Side-chain chemistry of a minibinder against a DUF4843 protein

A surface built from strands and loops poses a mixed problem for a helical binder. Exposed aromatic rings and prolines offer nonpolar area to cover, but they lie among charged side chains and backbone groups that need partners once water is displaced. The target here, a DUF4843 domain-containing protein from a Flavobacteriales bacterium, presented such a surface to a minibinder of 64 residues. Every structure and outcome described below is a model's prediction, and none was measured in an experiment.

Target sequence: MRTITTIGVCLGLLVLTGCYKDEVDVAALNTNPWDPDYTGPAFIEVVDERTAGPFPGGVFNQELTIKVDLNVLPVSSSITLRVVDQATGIAFDPVPQQAPGSDTFEFIHFNVTPGVETCYAIAVEVQFSTTRSETYCATP

Starting binder sequence: QSGYYYFLQNPELRAFLEELERDLPPEMLAYFEELIERIRSERIAERQYRQFRAFLEEYRARQQ

A model of the two together, with the target as the first chain:
Amino acid sequence: MRTITTIGVCLGLLVLTGCYKDEVDVAALNTNPWDPDYTGPAFIEVVDERTAGPFPGGVFNQELTIKVDLNVLPVSSSITLRVVDQATGIAFDPVPQQAPGSDTFEFIHFNVTPGVETCYAIAVEVQFSTTRSETYCATP
Amino acid sequence: QSGYYYFLQNPELRAFLEELERDLPPEMLAYFEELIERIRSERIAERQYRQFRAFLEEYRARQQ
């Protein structure tokens, strides 16, 4: 009994220390991707980019192929991407899935300037929820 | 399914494809046709139509 209590305090200290590291560090344990304070694995990845151009008039367009890890972000409904230009705060038109249930999105930023970096804040959006944004910067 | 399937189902989008073929230089047209080929849903087709129309109207204005 008292030996178990002493071991219990040491185990409690170890458990509290271990539990504290695992449980009290809420930011390190936040695995809900719909929480703006999410700290789990990245679930938005730009898997390809292409600068299209030059076209007549010196036009260039920046294409991004964006993949969402639906194992991290399980959804029962269609999703869209919300893409925002970080420097201006201006949102692009929402990007729907390529097909129902697809994990892939094709984004195009028209009329980009070669050599000028744009940083995109990319989030997944459903009717009433938006994930934390992931930033991707591209220079056409 | 070809991305053109989604454009060809809608008369407005079909007519717009003819505008692109008429008014864009060949390499711009080829680029837009490549983008259309990648379409896999009606929502994407509608979004791309709005973007392409805005682009075409701006292009026409610059030609004036």

The binder met the target mainly through its third and fourth helices and the loop between them. In each round, a script made a substitution in the best design so far, called the template, and the variant was compared with that template.

In the first round, Y31N appeared to compromise predicted binding. The binder's Tyr31, on helix 3, had rested against target Ala52, Phe55, Asn61 and Glu63, and had hydrogen-bonded to Glu63. The variant could not be placed reliably on the target, so its contacts are unknown. Asparagine can form hydrogen bonds too, but it probably lacked the reach and surface of the ring. Tyrosine stayed.

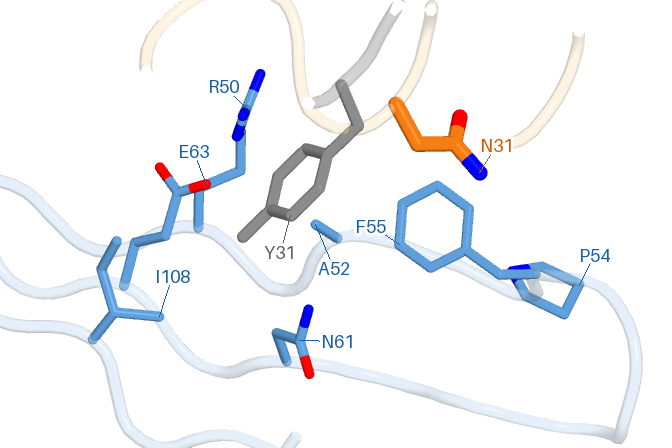
Y31N laid onto the template's pose, with the old side chain in gray, the new one in orange, and target residues including Ala52, Phe55, Asn61 and Glu63 in blue. In every panel, a dashed line is a polar contact in that particular model; only those that persist from model to model count as bonds in the text.

M28F weakened binding in the model. The binder's Met28, also on helix 3, had lain against Phe55 in a target loop, and the variant gave no dependable arrangement. Both side chains are hydrophobic, but methionine can bend to fit a neighbor, whereas a rigid phenyl ring may have been harder to accommodate. The template was unchanged.

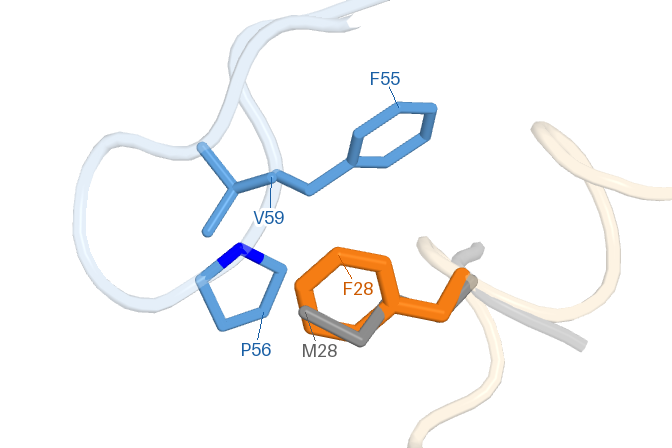
M28F laid onto the template's pose, beside target Phe55, Pro56 and Val59.

With R38K, the binder was expected to hold the target less avidly. Its Arg38, on helix 3, had formed a salt bridge with target Glu63 and a backbone hydrogen bond to target Gln98, despite the like charge of target Arg50 nearby. The variant's position was uncertain. Because lysine keeps the positive charge, the result suggests that arginine's length or its broad guanidinium group mattered. Arginine was retained.

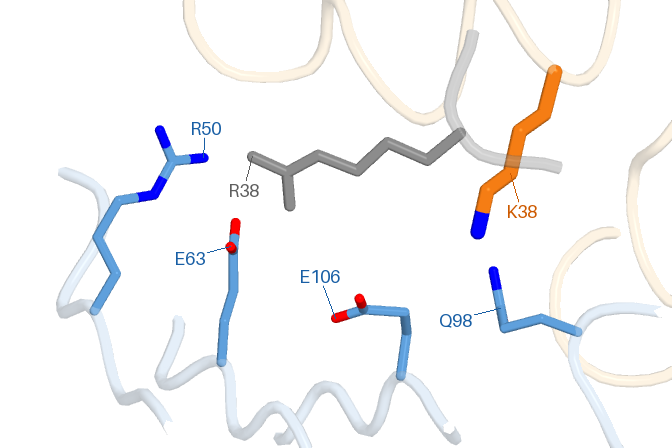
R38K overlaid on the template's pose, near target Arg50, Glu63 and Gln98.

According to the structural model, Y31F decreased binding to the target, and it was dropped. This substitution kept the ring at binder position 31 and removed only the hydroxyl, the group able to donate a side-chain hydrogen bond to target Glu63. No trustworthy complex emerged. Read alongside Y31N, it implies that the position needed both a ring and a polar tip.

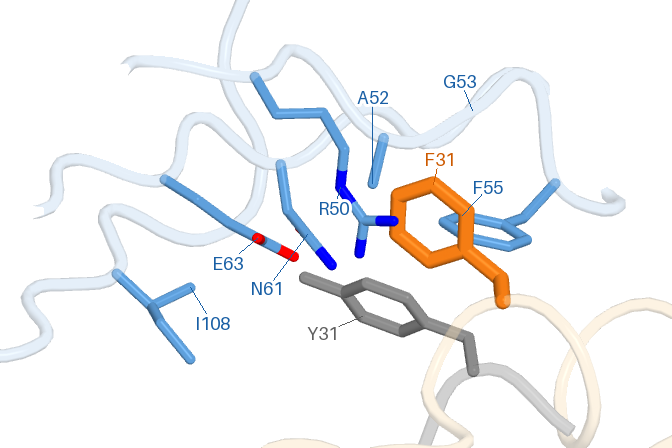
Y31F overlaid on the template's pose, among target Ala52, Phe55, Asn61 and Glu63.

When R47I was put into the binder, predicted affinity roughly held. Arg47, on binder helix 4, had stretched along target Asp93, Pro94, Val95 and Pro96, hydrogen-bonding to the backbone of Asp93 and Pro94. Isoleucine's side chain cannot make those bonds, so they may have been dispensable, although the variant's doubtful placement makes that reading tentative. With no gain, the template stood.

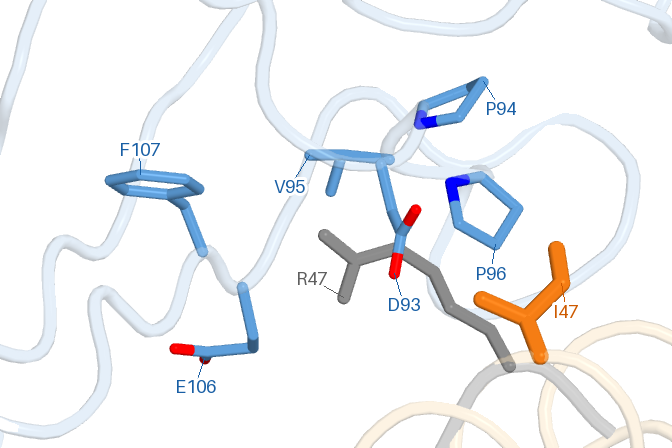
R47I beside target Asp93, Pro94, Val95 and Pro96.

Carrying F55K, the modelled complex appeared less stable than the template's. The binder's own Phe55, on helix 4, had covered target Val59 and Phe110. The model did not settle on a position for the variant, but trading a ring for a charged chain is a likely liability against such nonpolar partners, which cannot replace the water around a charge. Phenylalanine stayed.

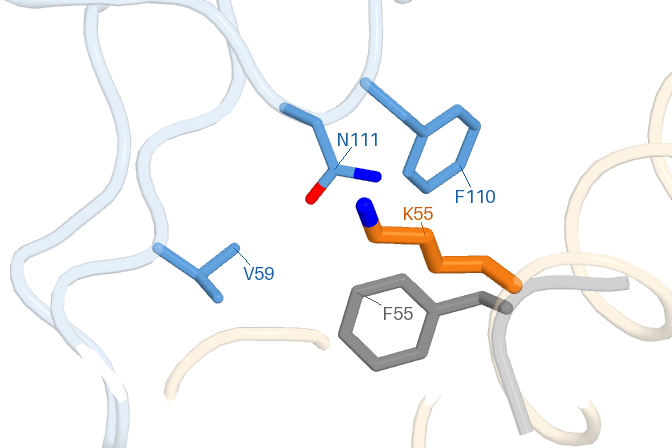
F55K laid onto the template's pose, near target Val59, Phe110 and Asn111.

Per the prediction, M28A appeared to compromise binding, and it was set aside. Alanine removed most of the binder side chain that had reached target Phe55, and the resulting complex was poorly defined. Since a bulkier residue and a smaller one had both lost ground, methionine seemed to offer a useful combination of length and flexibility.

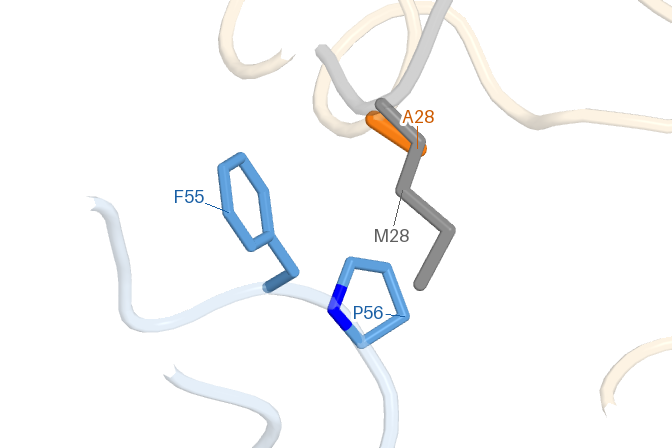
M28A superimposed on the template's pose, next to target Phe55 and Pro56.

F52L weakened computed binding. Phe52, on binder helix 4, had leaned against target Phe110, and no reliable contacts could be read for its replacement. Leucine is also hydrophobic but is smaller and has no flat face, so the contact may have depended on ring shape as well as nonpolar character. The template kept Phe52.

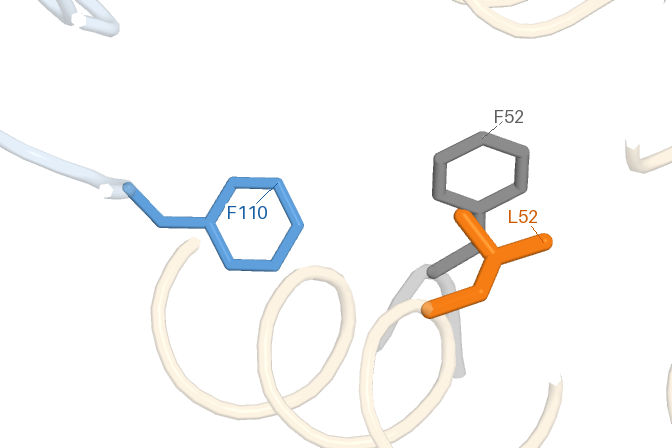
F52L next to target Phe110.

With Q9Y, the binder was predicted to bind much as before. Position 9 lies on binder helix 1, where neither glutamine nor tyrosine made a lasting contact with the target. An added ring presumably contributes little when it has no partner, and the substitution was not adopted.

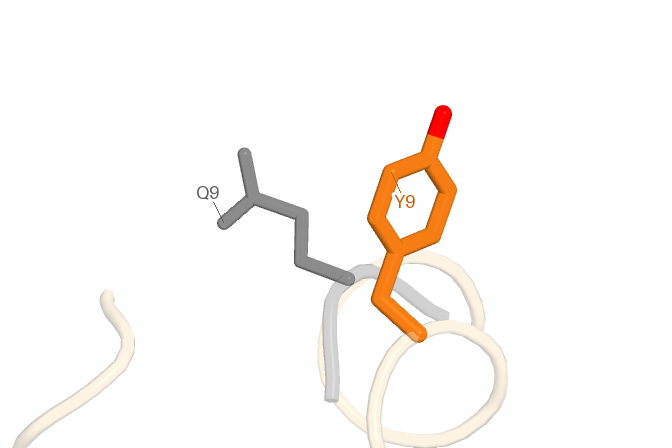
Q9Y, with no target residue close enough to be drawn.

In the structural model, F32E decreased binding and was not kept. Phe32, on binder helix 3, had only grazed target Phe110, and the variant could not be positioned with confidence. So light a contact hardly explains the result. The ring may have supported the binder's own helix packing, or a carboxylate may have been costly beside a nonpolar patch.

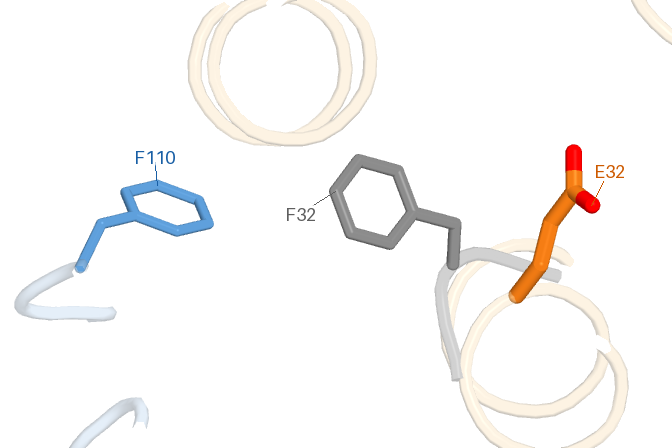
F32E near target Phe110.

When E34K went into the binder, predicted affinity fell. Glu34, on binder helix 3, had formed a salt bridge with target Arg50. The variant's geometry remained unresolved, but reversing the charge would replace an attraction with a repulsion, in a region where binder Arg38 already sat close to that arginine. This was the likely cost, and glutamate stayed.

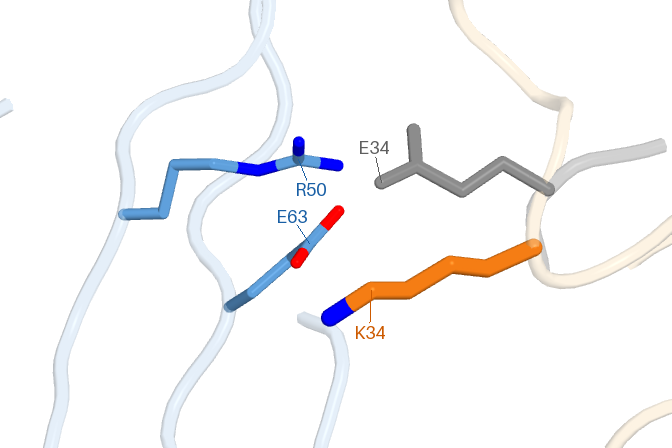
E34K laid onto the template's pose, near target Arg50 and Glu63.

Carrying I44Y, the predicted complex appeared more stable than the template's. Ile44, on binder helix 4, had contacted target Pro96. Tyrosine kept that contact, extended to target Gln98 and Glu106, and hydrogen-bonded to the Glu106 backbone. The gain plausibly came from preserving the existing packing while reaching a polar group that isoleucine could not use. This variant became the template.

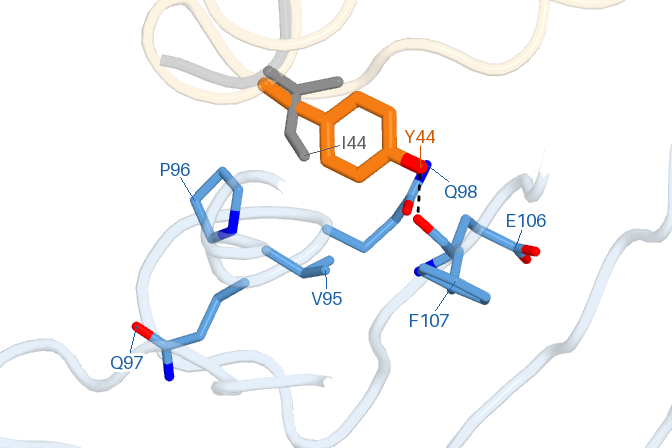
I44Y among target Pro96, Gln98 and Glu106.

I39M appeared to boost predicted binding. Position 39 sits in the binder loop between helices 3 and 4, and both isoleucine and methionine merely brushed target Gln98, so the contacts do not explain the gain. An unbranched side chain might have let the loop settle more comfortably. The template now carried I39M+I44Y.

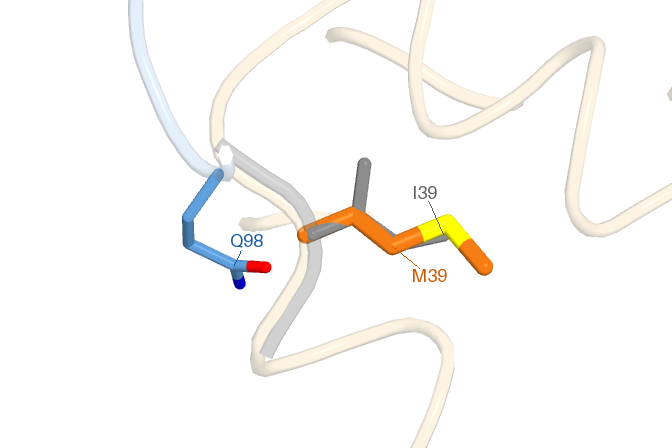
I39M beside target Gln98.

R62F greatly weakened modelled binding. Arg62, near the end of binder helix 4, had been in marginal contact with target Val59 and Asn111, whereas phenylalanine lay against target Gly57. Elsewhere, binder Met28 gained contact with target Pro56, and binder Arg40 lost contact with target Ala99. These shifts do not clearly account for so large a loss, though a mostly exposed position may suit a charged residue better than a hydrophobic ring. Arginine was kept.

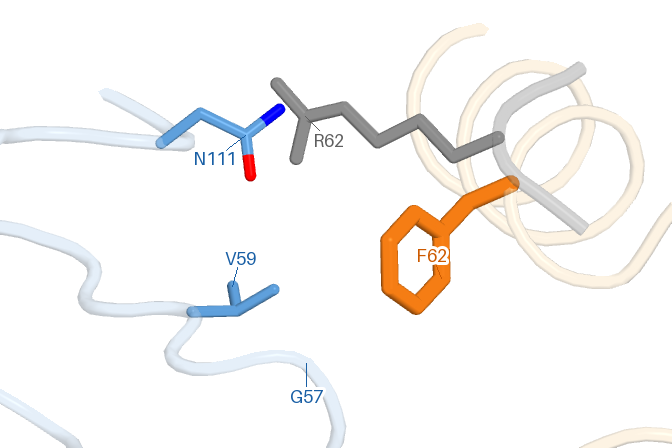
R62F with target Gly57, Val59 and Asn111.

With F55T, the binder was expected to bind far less avidly. In the current template, binder Phe55 had sat against target Val59, Phe110 and Asn111, and the variant yielded no credible placement. Threonine is short and partly polar. Together with F55K, this suggests that losing the broad nonpolar ring was the shared problem, whether or not a charge replaced it. The template did not change.

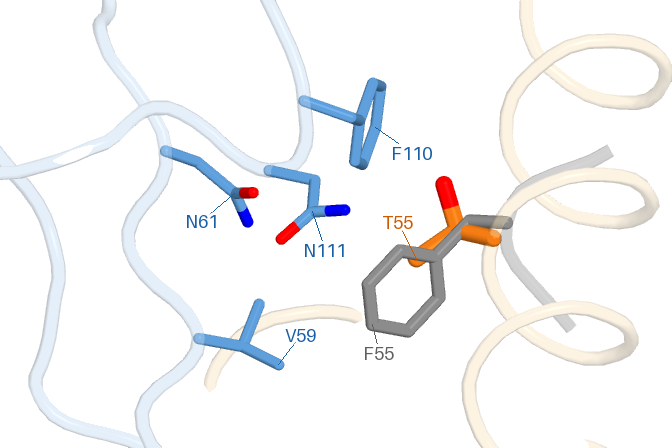
F55T near target Val59, Asn61, Phe110 and Asn111.

According to the model, R47Y greatly increased binding to the target. In the template, binder Arg47 had contacted target Asp93 and Pro96 and hydrogen-bonded to the backbone of Asp93 and Pro94. Tyrosine gave up those bonds and lay across Asp93, Val95 and Pro96. A broad ring probably fitted this stretch well, which would also explain why the smaller isoleucine had brought no benefit.

Binder Ser41 also gained a hydrogen bond to the backbone of target Gln98, so part of the effect may have been indirect. Binder Arg40 lost its contact with target Ala99, just as it had with R62F. A change seen with opposite outcomes is unlikely to have decided either one. R47Y joined the template.

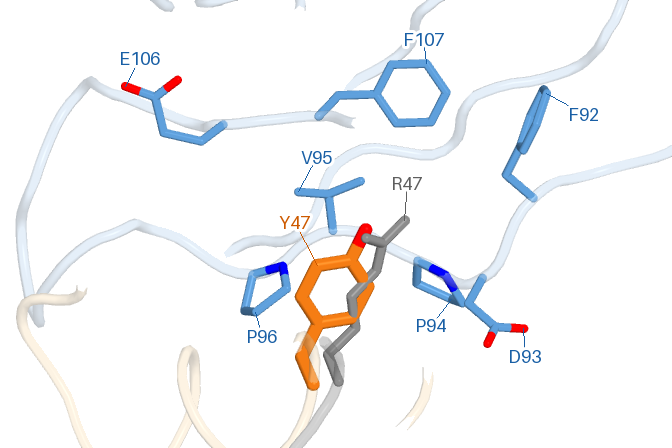
R47Y alongside target Asp93, Pro94, Val95 and Pro96.

When R43L was introduced, predicted affinity stayed about level. Arg43, on binder helix 4, had touched target Pro96 and hydrogen-bonded to target Ser78. Leucine preserved the proline contact without the hydrogen bond, suggesting that the bond added little on balance. The template kept arginine.

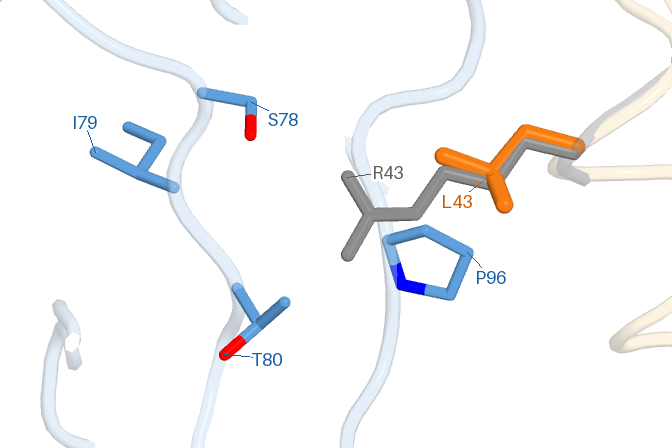
R43L near target Ser78, Thr80 and Pro96.

The best design overall carried I39M+I44Y+R47Y. It was predicted to bind far better than the starting design, and its interface was modelled with confidence.

Final binder sequence: QSGYYYFLQNPELRAFLEELERDLPPEMLAYFEELIERMRSERYAEYQYRQFRAFLEEYRARQQ

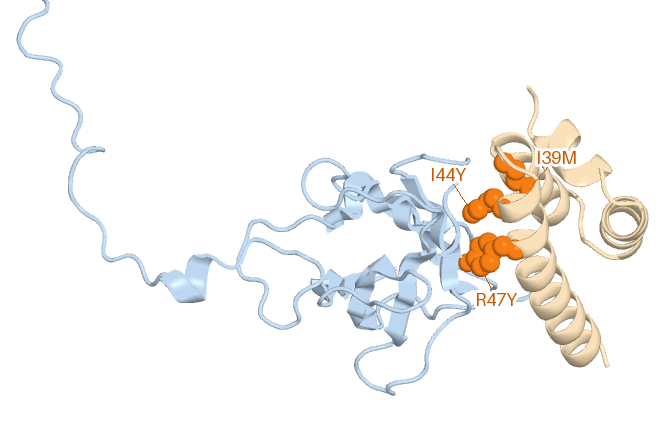
The whole final complex, with the target in pale blue, the binder in pale orange, and the side chains changed by I39M+I44Y+R47Y as orange spheres.

Taken together, the predictions favor aromatic side chains on binder helix 4. Tyr44 and Tyr47 cover the target surface around Pro96, with Tyr44 also reaching the backbone of target Glu106, while binder Phe52 and Phe55 meet target Phe110. On helix 3, they favor a flexible Met28 against target Phe55, both the ring and the hydroxyl of Tyr31, an acidic Glu34 opposite target Arg50, and Arg38 paired with target Glu63. Binder Phe32, Met39 and Arg62 are also preferred, for reasons their light contacts leave open, whereas positions 9 and 43 tolerated the substitutions tried.

The predictions argue against replacing the interface rings with smaller or charged residues, reversing the charge at binder position 34, or putting phenylalanine at position 28 or 62. They also urge care with conservative-looking swaps such as Y31F, R38K and F52L, because this target appears to want a particular shape and reach as well as a suitable charge or polarity.